Minibinder substitutions against a Microgenomates OBG-type G domain protein

The target is an OBG-type G domain-containing protein from the Microgenomates group, and the sequence used may be a single domain of it.

Target sequence: MPHVEKTEILIHCIDAAAENPKKIYETVRNEFKQFNPLLLNKLEIILITKTDLVSEKKLKEIIPILKKIKKEVLTYSLYNQESIAVLKQKIKDSLKAKA

The site is an open strand edge flanked by helices. The binder is a 65-residue miniprotein.

Starting design: QRRDRDGRRAILISARGMSEEAAERLRRHLEEDLGDVDILVALAADGSTDPRSFRAALRRLLRPQ

Co-folded model of the target and the binder:
């Protein structure tokens, strides 16, 4: 079973339909803190998921809220190949920077 | 390779609020192109909203200390 020290990147998924995405974000951050505070120092990508299930208006509301956290924010949908490619490239770039 | 499973780098996906199927598809997408890292997925059992369910998922994936 891997140790927290081997974890290099956190991908924090938040559903695009979330009513209070900042509260959800903070709830999960508190769970990381209680589990092992070293997780709070890992490189974190906020991934807004299921973007295909929400209106453009909802998406334009949630992105700025999460961007105020000052972490990388990406969107993701299983049906959008570009979103998958962008995520993979960001992860690859981040892993190279840590080598 | 000199690195074995104990030496592998890891990525943790906090998949709270995702279906099991969607989380597995995300894991597979990443695993195909990132074959030298472990992809760990923390998913709350049964879609539970209880934060303790998510914490239990973290304990199953990682050592706490």
């Amino acid at each position: 079973m891997p140790h927290v020290e081997k974890t290099e990147i956190l991908i924090h998924c938040i559903d695009a339909a979330a009513e209070n995405p900042k509260k959800i974000y903070e709830t999960v951050r508190n769970e990381f803190k209680q589990f092992n505070p070293l997780l709070l120092n890992k490189l974190e990508i906020i991934l807004i998921t299921k973007t295909d299930l929400v209106s453009e208006k909802k998406l334009k509301e949630i992105i700025p809220i999460l961007k105020k956290i000052k972490k990388e924010v990406l969107t993701y949908s299983l049906y959008n190949q570009e979103s998958i490619a962008v995520l993979k490239q960001k992860i690859k770039d981040s892993l190279k920077a840590k080598a | 390779q000199r690195r074995d499973r104990d030496g592998r780098r890891a990525i943790l996906i906090s998949a709270r609020g995702m279906s099991e199927e969607a989380a597995e598809r995300l894991r597979r997408h990443l695993e195909e192109d990132l074959g030298d890292v472990d992809i760990l997925v923390a998913l709350a059992a049964d879609g539970s909203t209880d934060p303790r369910s998510f914490r239990a998922a973290l304990r199953r994936l990682l050592r706490p200390q």

The binder's first strand, around residues 10 to 14, pairs with the target backbone from Lys6 to Cys13. On one side, its second helix lies against target Tyr76, Leu87, Lys88 and Ile91. On the other, its third helix covers target Glu31, Phe32 and Phe35 and reaches the target's N-terminus. All structures and binding outcomes here are computed predictions, not measurements. Each trial modifies the running best, initially the starting design, and only improvements are carried forward.

Trial 1, Leu26→Gln + His29→Lys + Leu62→Met, is predicted to weaken binding greatly. Gln26 still meets target Tyr76, but Lys29 lacks the histidine's hydrogen bond to that ring's hydroxyl and its backbone bond to target Lys88. Met62 trades target Pro2 for His3. Putting polar groups on a largely hydrophobic face may account for some of the loss.

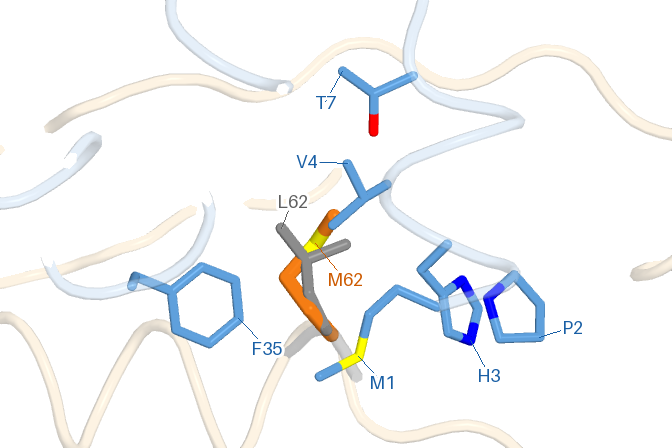
Leu62→Met near target Pro2, His3, Val4 and Phe35, with the old side chain gray, the new one orange and target residues blue. Dashes in these pictures mark polar contacts in a single prediction; the discussion ignores those that don't recur across predictions.

Trial 2, Gly7→Tyr + Ile13→Phe + Arg63→Lys, is disfavored by the calculation. Tyr7 finds no lasting partner, and the side chain at 13 leaves target Ile11 for Leu10 and Phe32, which suggests a rearranged strand. Lys63 loses the arginine's hydrogen bonds to target Pro2 and His3.

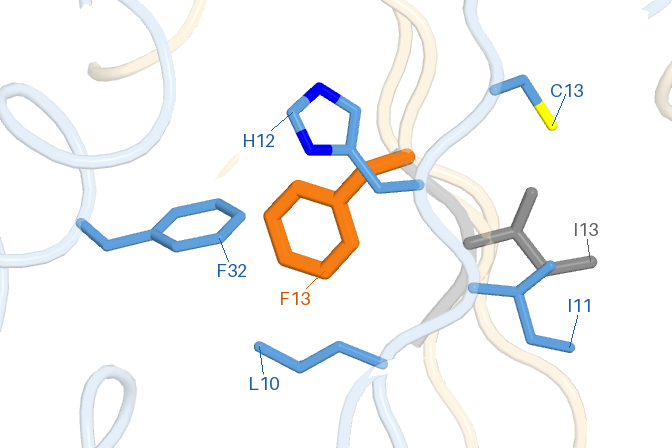
Ile13→Phe beside target Leu10, Ile11, Cys13 and Phe32.

In trial 3, Ser14→Ala + Leu34→Phe + Leu62→Tyr, predicted binding is improved. Ala14 keeps the strand pairing and contacts target Phe32 instead of His12. Phe34 extends the leucine's coverage of target Ile91 and Lys92 to Lys88 and Leu95. Tyr62 retains the old contacts, adds target His3 and hydrogen bonds to target Thr7. The larger rings plausibly fill both flanks better, though no substitution is tested alone. All three enter the running best.

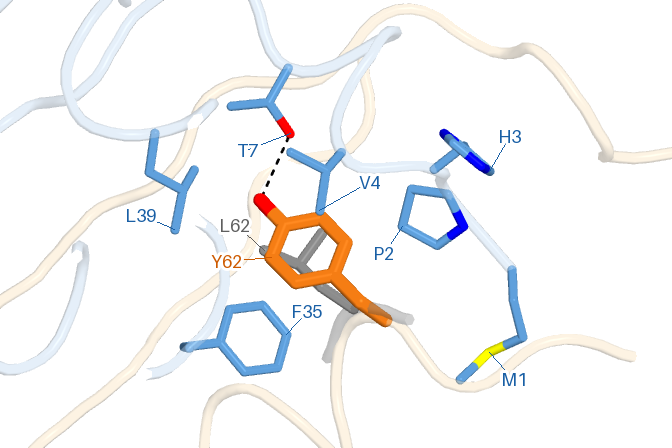
Leu62→Tyr among target Pro2, His3, Val4, Thr7 and Phe35.

Trial 4, Asp6→Ser + Arg8→Asn, leaves predicted binding essentially unchanged. Binder residue 6 has no stable contact in either form, and residue 8 only grazes target Lys6, so these peripheral charges appear to matter little.

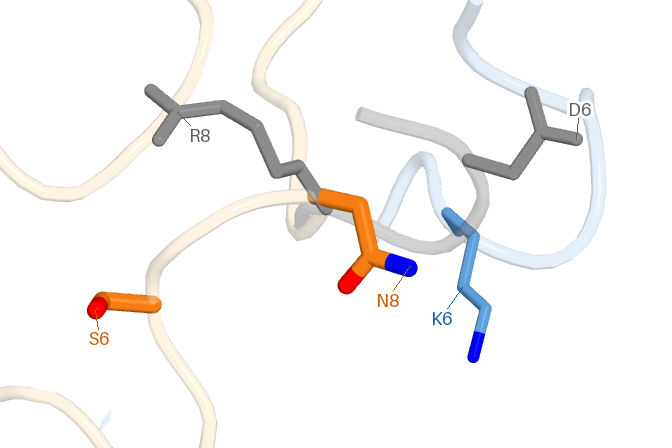
Asp6→Ser + Arg8→Asn near target Lys6, with the old binder overlaid on the new pose.

With Leu26→Arg + Asp33→Thr + Arg63→Val in trial 5, predicted binding stays about level. Arg26 still rests against target Tyr76, and Thr33 replaces a salt bridge to target Lys88 with a hydrogen bond. Residue 63 moves from target Met1 to Phe35. These replacements seem adequate, even though binder His29 loses its hydrogen bonds.

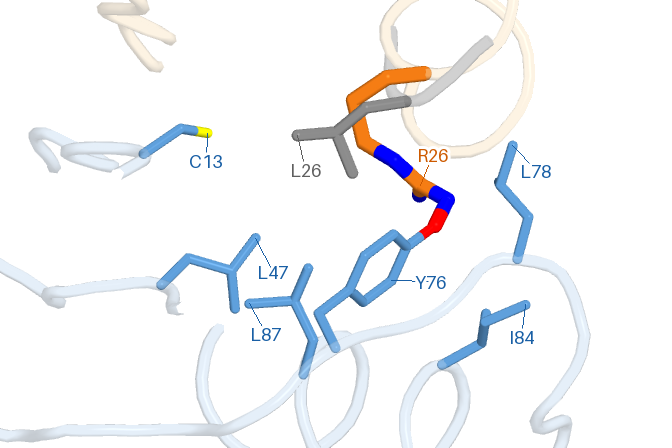
Leu26→Arg beside target Leu47, Tyr76 and Leu78.

Trial 6, Leu12→Tyr + Asp38→Trp + Phe54→Lys, is expected to reduce affinity sharply. Leu12 pairs with the backbone of target Ile9 and Ile11 and touches Leu10, while Tyr12 holds none of this. Lys54 abandons the phenylalanine's seat on target Val28, Glu31 and Phe32, a partly oily patch ill suited to lysine. Trp38 now pairs with target Glu8, suggesting that the binder docks differently.

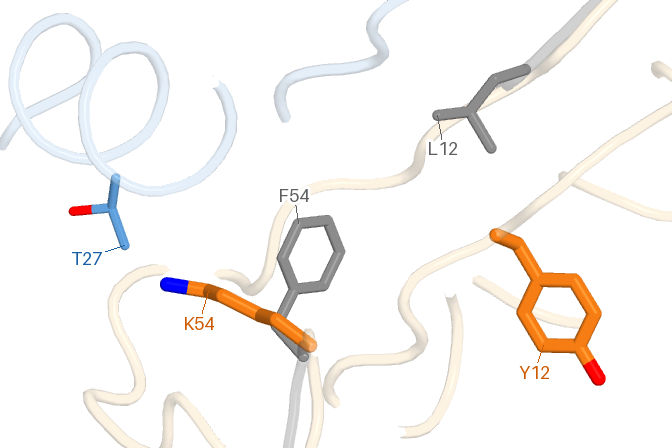
Leu12→Tyr + Phe54→Lys with target Thr27, the old binder superimposed on the new pose.

Trial 7, Ala10→Ile + Arg55→Ile, is predicted to strengthen binding. Ile10 keeps its backbone bonds and reaches beyond target Thr7 to lie against Pro2 and Lys6, and its branched shape generally suits a strand. Ile55 stays against target Glu31 and Gln34 without the salt bridge, while binder Arg16 forms one to Glu31 instead. Either substitution could supply the gain, and both are carried forward.

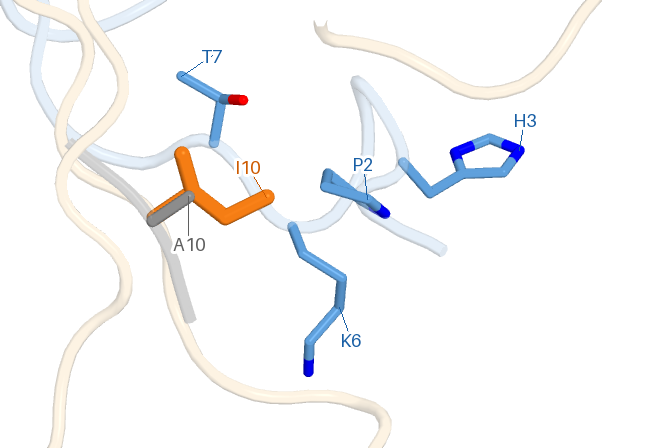
Ala10→Ile next to target Pro2, His3, Lys6 and Thr7.

Trial 8, Ile10→Val + Leu12→Gln + Met18→Tyr + Leu30→Phe, is strongly disfavored by the calculation. Val10 loses the backbone bond to target Lys6, and Tyr18 leaves target Cys13 for Thr49 and Lys50. Gln12 and Phe30 keep their predecessors' partners, but a polar amide beside target Leu10 and a bulky ring against Leu87 and Ile91 may fit poorly.

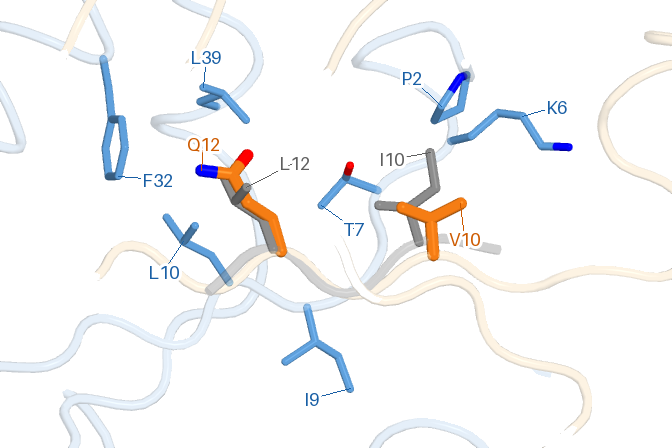
Ile10→Val + Leu12→Gln near target Pro2, Lys6, Leu10 and Phe32.

For trial 9, Leu12→Ile + Leu30→Ala, predicted binding is reduced. Ile12 preserves the strand pairing and the contact with target Leu10, whereas Ala30 scarcely reaches target Leu87 and Ile91. Lost hydrophobic bulk at 30 is the likelier cause, although a cost from isoleucine's different shape cannot be excluded.

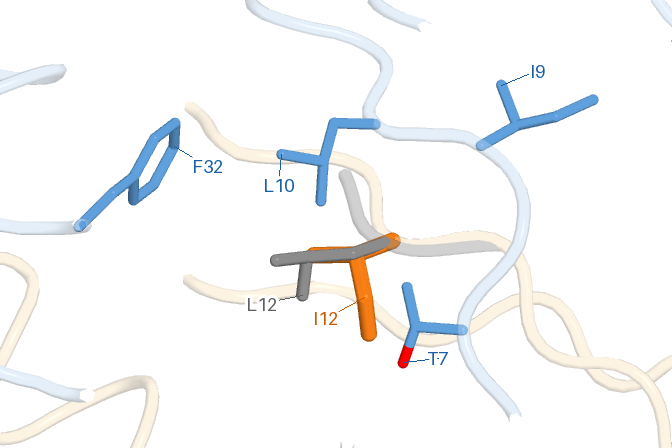
Leu12→Ile beside target Ile9, Leu10 and Phe32.

Trial 10, Leu58→Ser + Arg63→Ile, is expected to hurt binding. Small, polar Ser58 no longer covers target Phe35, and Ile63 lets go of target Pro2 and His3. Binder Ile10 also loses target Pro2 and its bond to Lys6, so this whole flank may be loosening.

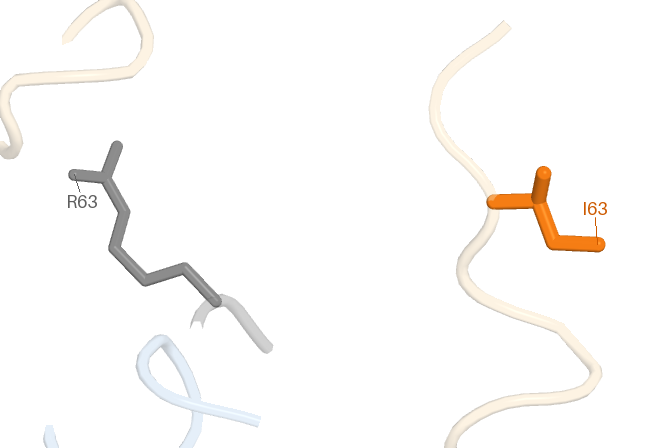
Arg63→Ile, with the old binder overlaid on the new pose and no target residue near enough to draw.

Trial 11 makes Arg9→Glu + Arg25→Lys + Leu30→Ser + Leu40→Ala, and predicted binding is greatly reduced. Arg9 forms a salt bridge with target Glu8 and bonds to the backbone of Leu95; Glu9 loses both and sets like charges side by side. Ser30 largely withdraws from target Leu87 and Ile91, and Ala40 loses target Pro2, while Lys25 stays on Leu78. Repulsion and lost hydrophobic contact probably add up.

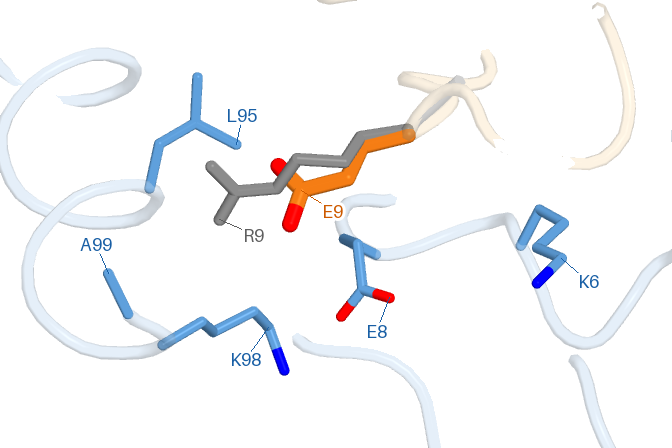
Arg9→Glu near target Glu8, Leu95 and Lys98.

Trial 12, Leu12→Arg + Leu40→Met, is predicted to weaken binding severely. Arg12 keeps its backbone pairing but turns from target Leu10 to hydrogen bond with Thr7, as might be expected of a charge avoiding a nonpolar pocket. Binder residues 40 and 10 both lose contact with target Pro2.

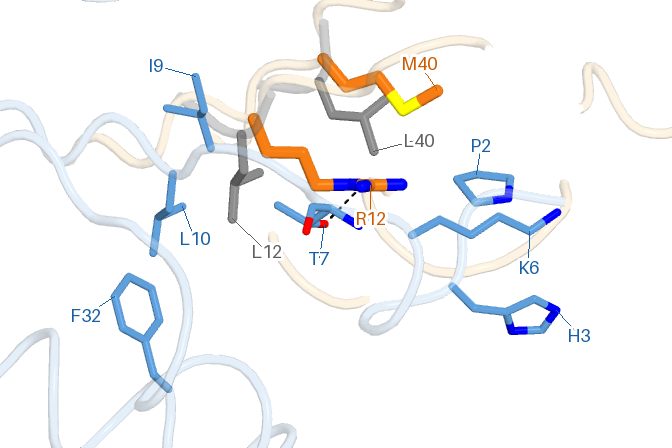
Leu12→Arg + Leu40→Met around target Pro2, Thr7, Leu10 and Phe32.

Trial 13, Ala15→Met + Arg63→Glu, is expected to reduce affinity. Met15 touches target Cys13 as the alanine does, but binder Met18 loses that contact, perhaps through crowding. Glu63 gives up target Pro2 and His3 for Phe35. Valine makes a similar move to Phe35 without net cost in trial 5, so the move alone is an incomplete explanation.

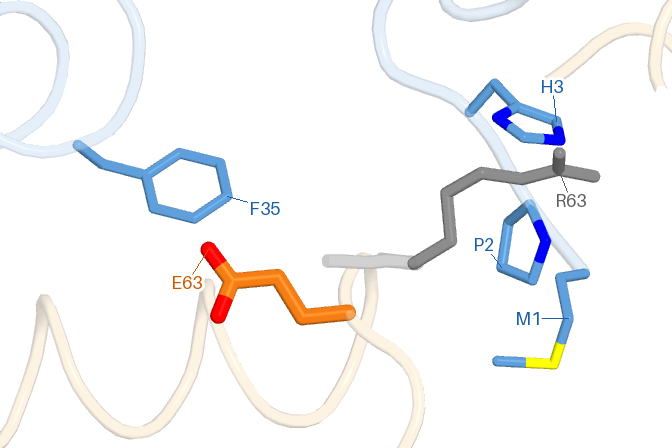
Arg63→Glu near target Met1, Pro2, His3 and Phe35.

After Leu12→Met + Glu32→Val in trial 14, predicted binding is about the same. Met12 keeps the pairing and target Leu10 and also reaches Phe32, consistent with a pocket that accepts a flexible nonpolar chain. Val32 drops a salt bridge to target Lys88, which is either dispensable or offset by the methionine.

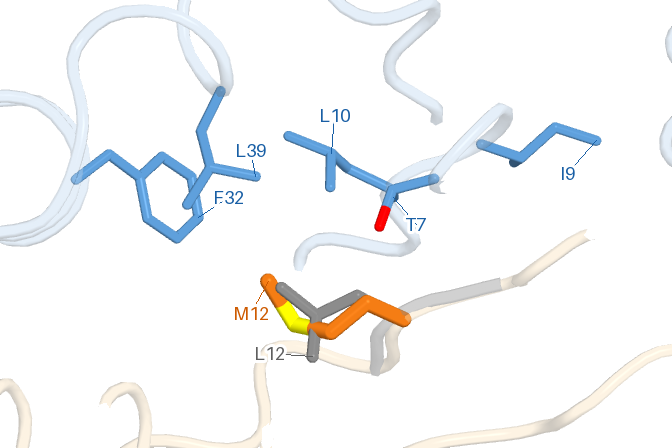
Leu12→Met beside target Leu10, Phe32 and Leu39.

Trial 15, Arg25→Met + Phe34→Met, makes no appreciable difference to predicted binding. Met25 lies against target Leu78 as the arginine does, suggesting that this contact needs no charge. Met34 holds target Ile91 and Lys92 but not Lys88 or Leu95. New contacts elsewhere, such as binder Leu12 with target Leu39, may compensate.

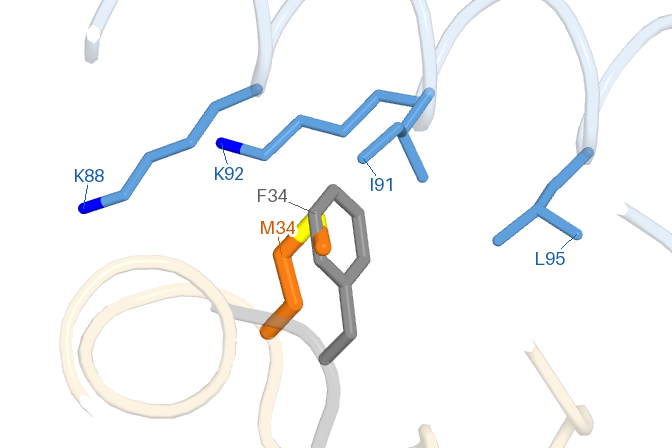
Phe34→Met facing target Lys88, Ile91, Lys92 and Leu95.

Trial 16, His29→Leu + Ser48→Ala + Pro51→Ser + Pro64→Gly, is favored by the calculation. Leu29 exchanges the hydrogen bond to target Tyr76 for nonpolar contact with it and keeps the backbone bond to Lys88. Ser51 adds a hydrogen bond to target Glu31 that proline cannot donate. Ala48 has no lasting contact and Gly64 only brushes target Met1, so positions 29 and 51 are the more plausible contributors. All four join the running best.

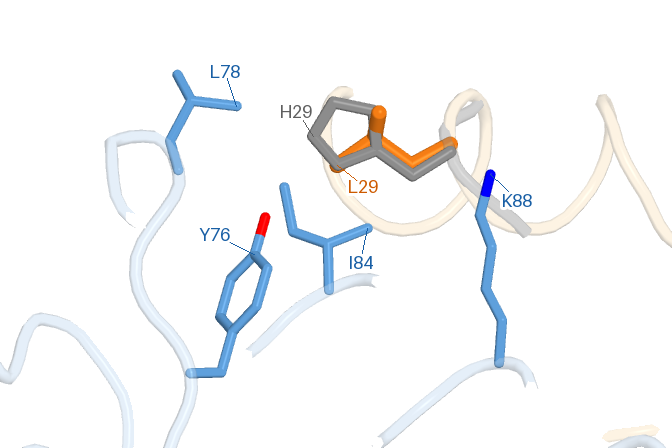
His29→Leu among target Tyr76, Leu78, Ile84 and Lys88.

Trial 17, Arg9→Gln + Met18→Ala + Asp50→Pro, is predicted to weaken binding. Neutral Gln9 stays beside target Glu8 but loses the salt bridge and the bond to Leu95, and Ala18 falls short of target Cys13. With Pro50 next to it, binder Ser51 loses target Glu31, possibly because the start of the helix shifts.

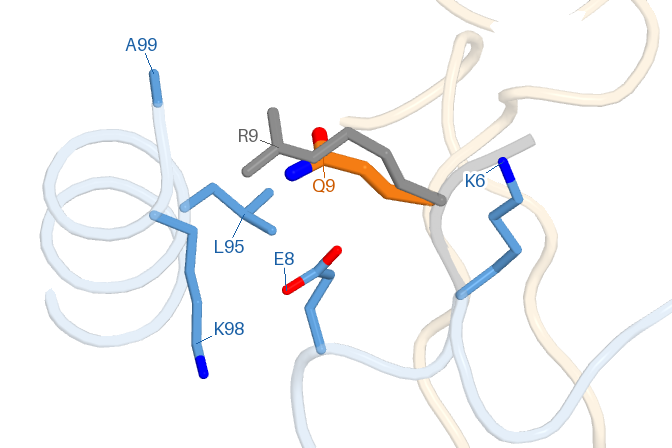
Arg9→Gln near target Glu8, Leu95 and Lys98.

The best design overall comes from trial 16, and its predicted binding is greatly improved over the start, with a confidently modelled interface. It carries Ala10→Ile + Ser14→Ala + His29→Leu + Leu34→Phe + Ser48→Ala + Pro51→Ser + Arg55→Ile + Leu62→Tyr + Pro64→Gly.

Final design: QRRDRDGRRIILIAARGMSEEAAERLRRLLEEDFGDVDILVALAADGATDSRSFIAALRRLYRGQ

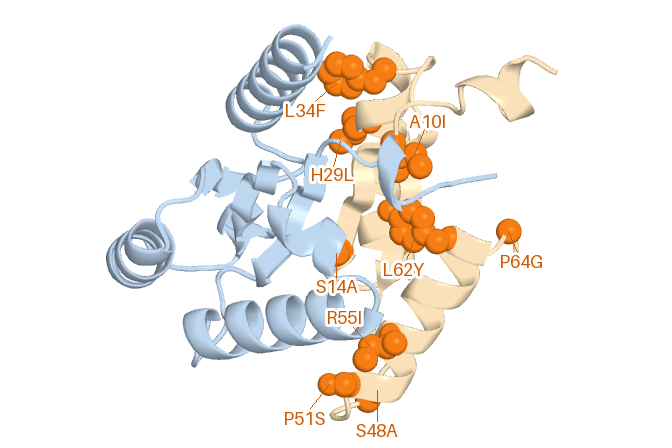
The final complex, with the target pale blue, the binder pale orange and side chains that differ from the start as orange spheres.

Because substitutions come in groups, preferences at single positions are inferred. At the center, the predictions favor a binder strand paired with the target's edge, with isoleucine at 10, leucine or methionine at 12 and alanine at 14, preceded by Arg9 opposite target Glu8. On one flank they favor leucines at 29 and 30 against target Tyr76, Leu87 and Ile91, with a large nonpolar residue at 34. On the other they favor binder Phe54 and Leu58 over target Phe32 and Phe35, Tyr62 bonded to target Thr7, and binder Arg16 and Ser51 as partners for target Glu31.

Binder positions 6, 8, 25 and 32 appear tolerant. The calculation disfavors designs that put a polar, charged or aromatic residue at 12, move away from leucine's size at 30, remove the positive charge at 9, or make 54 or 58 polar.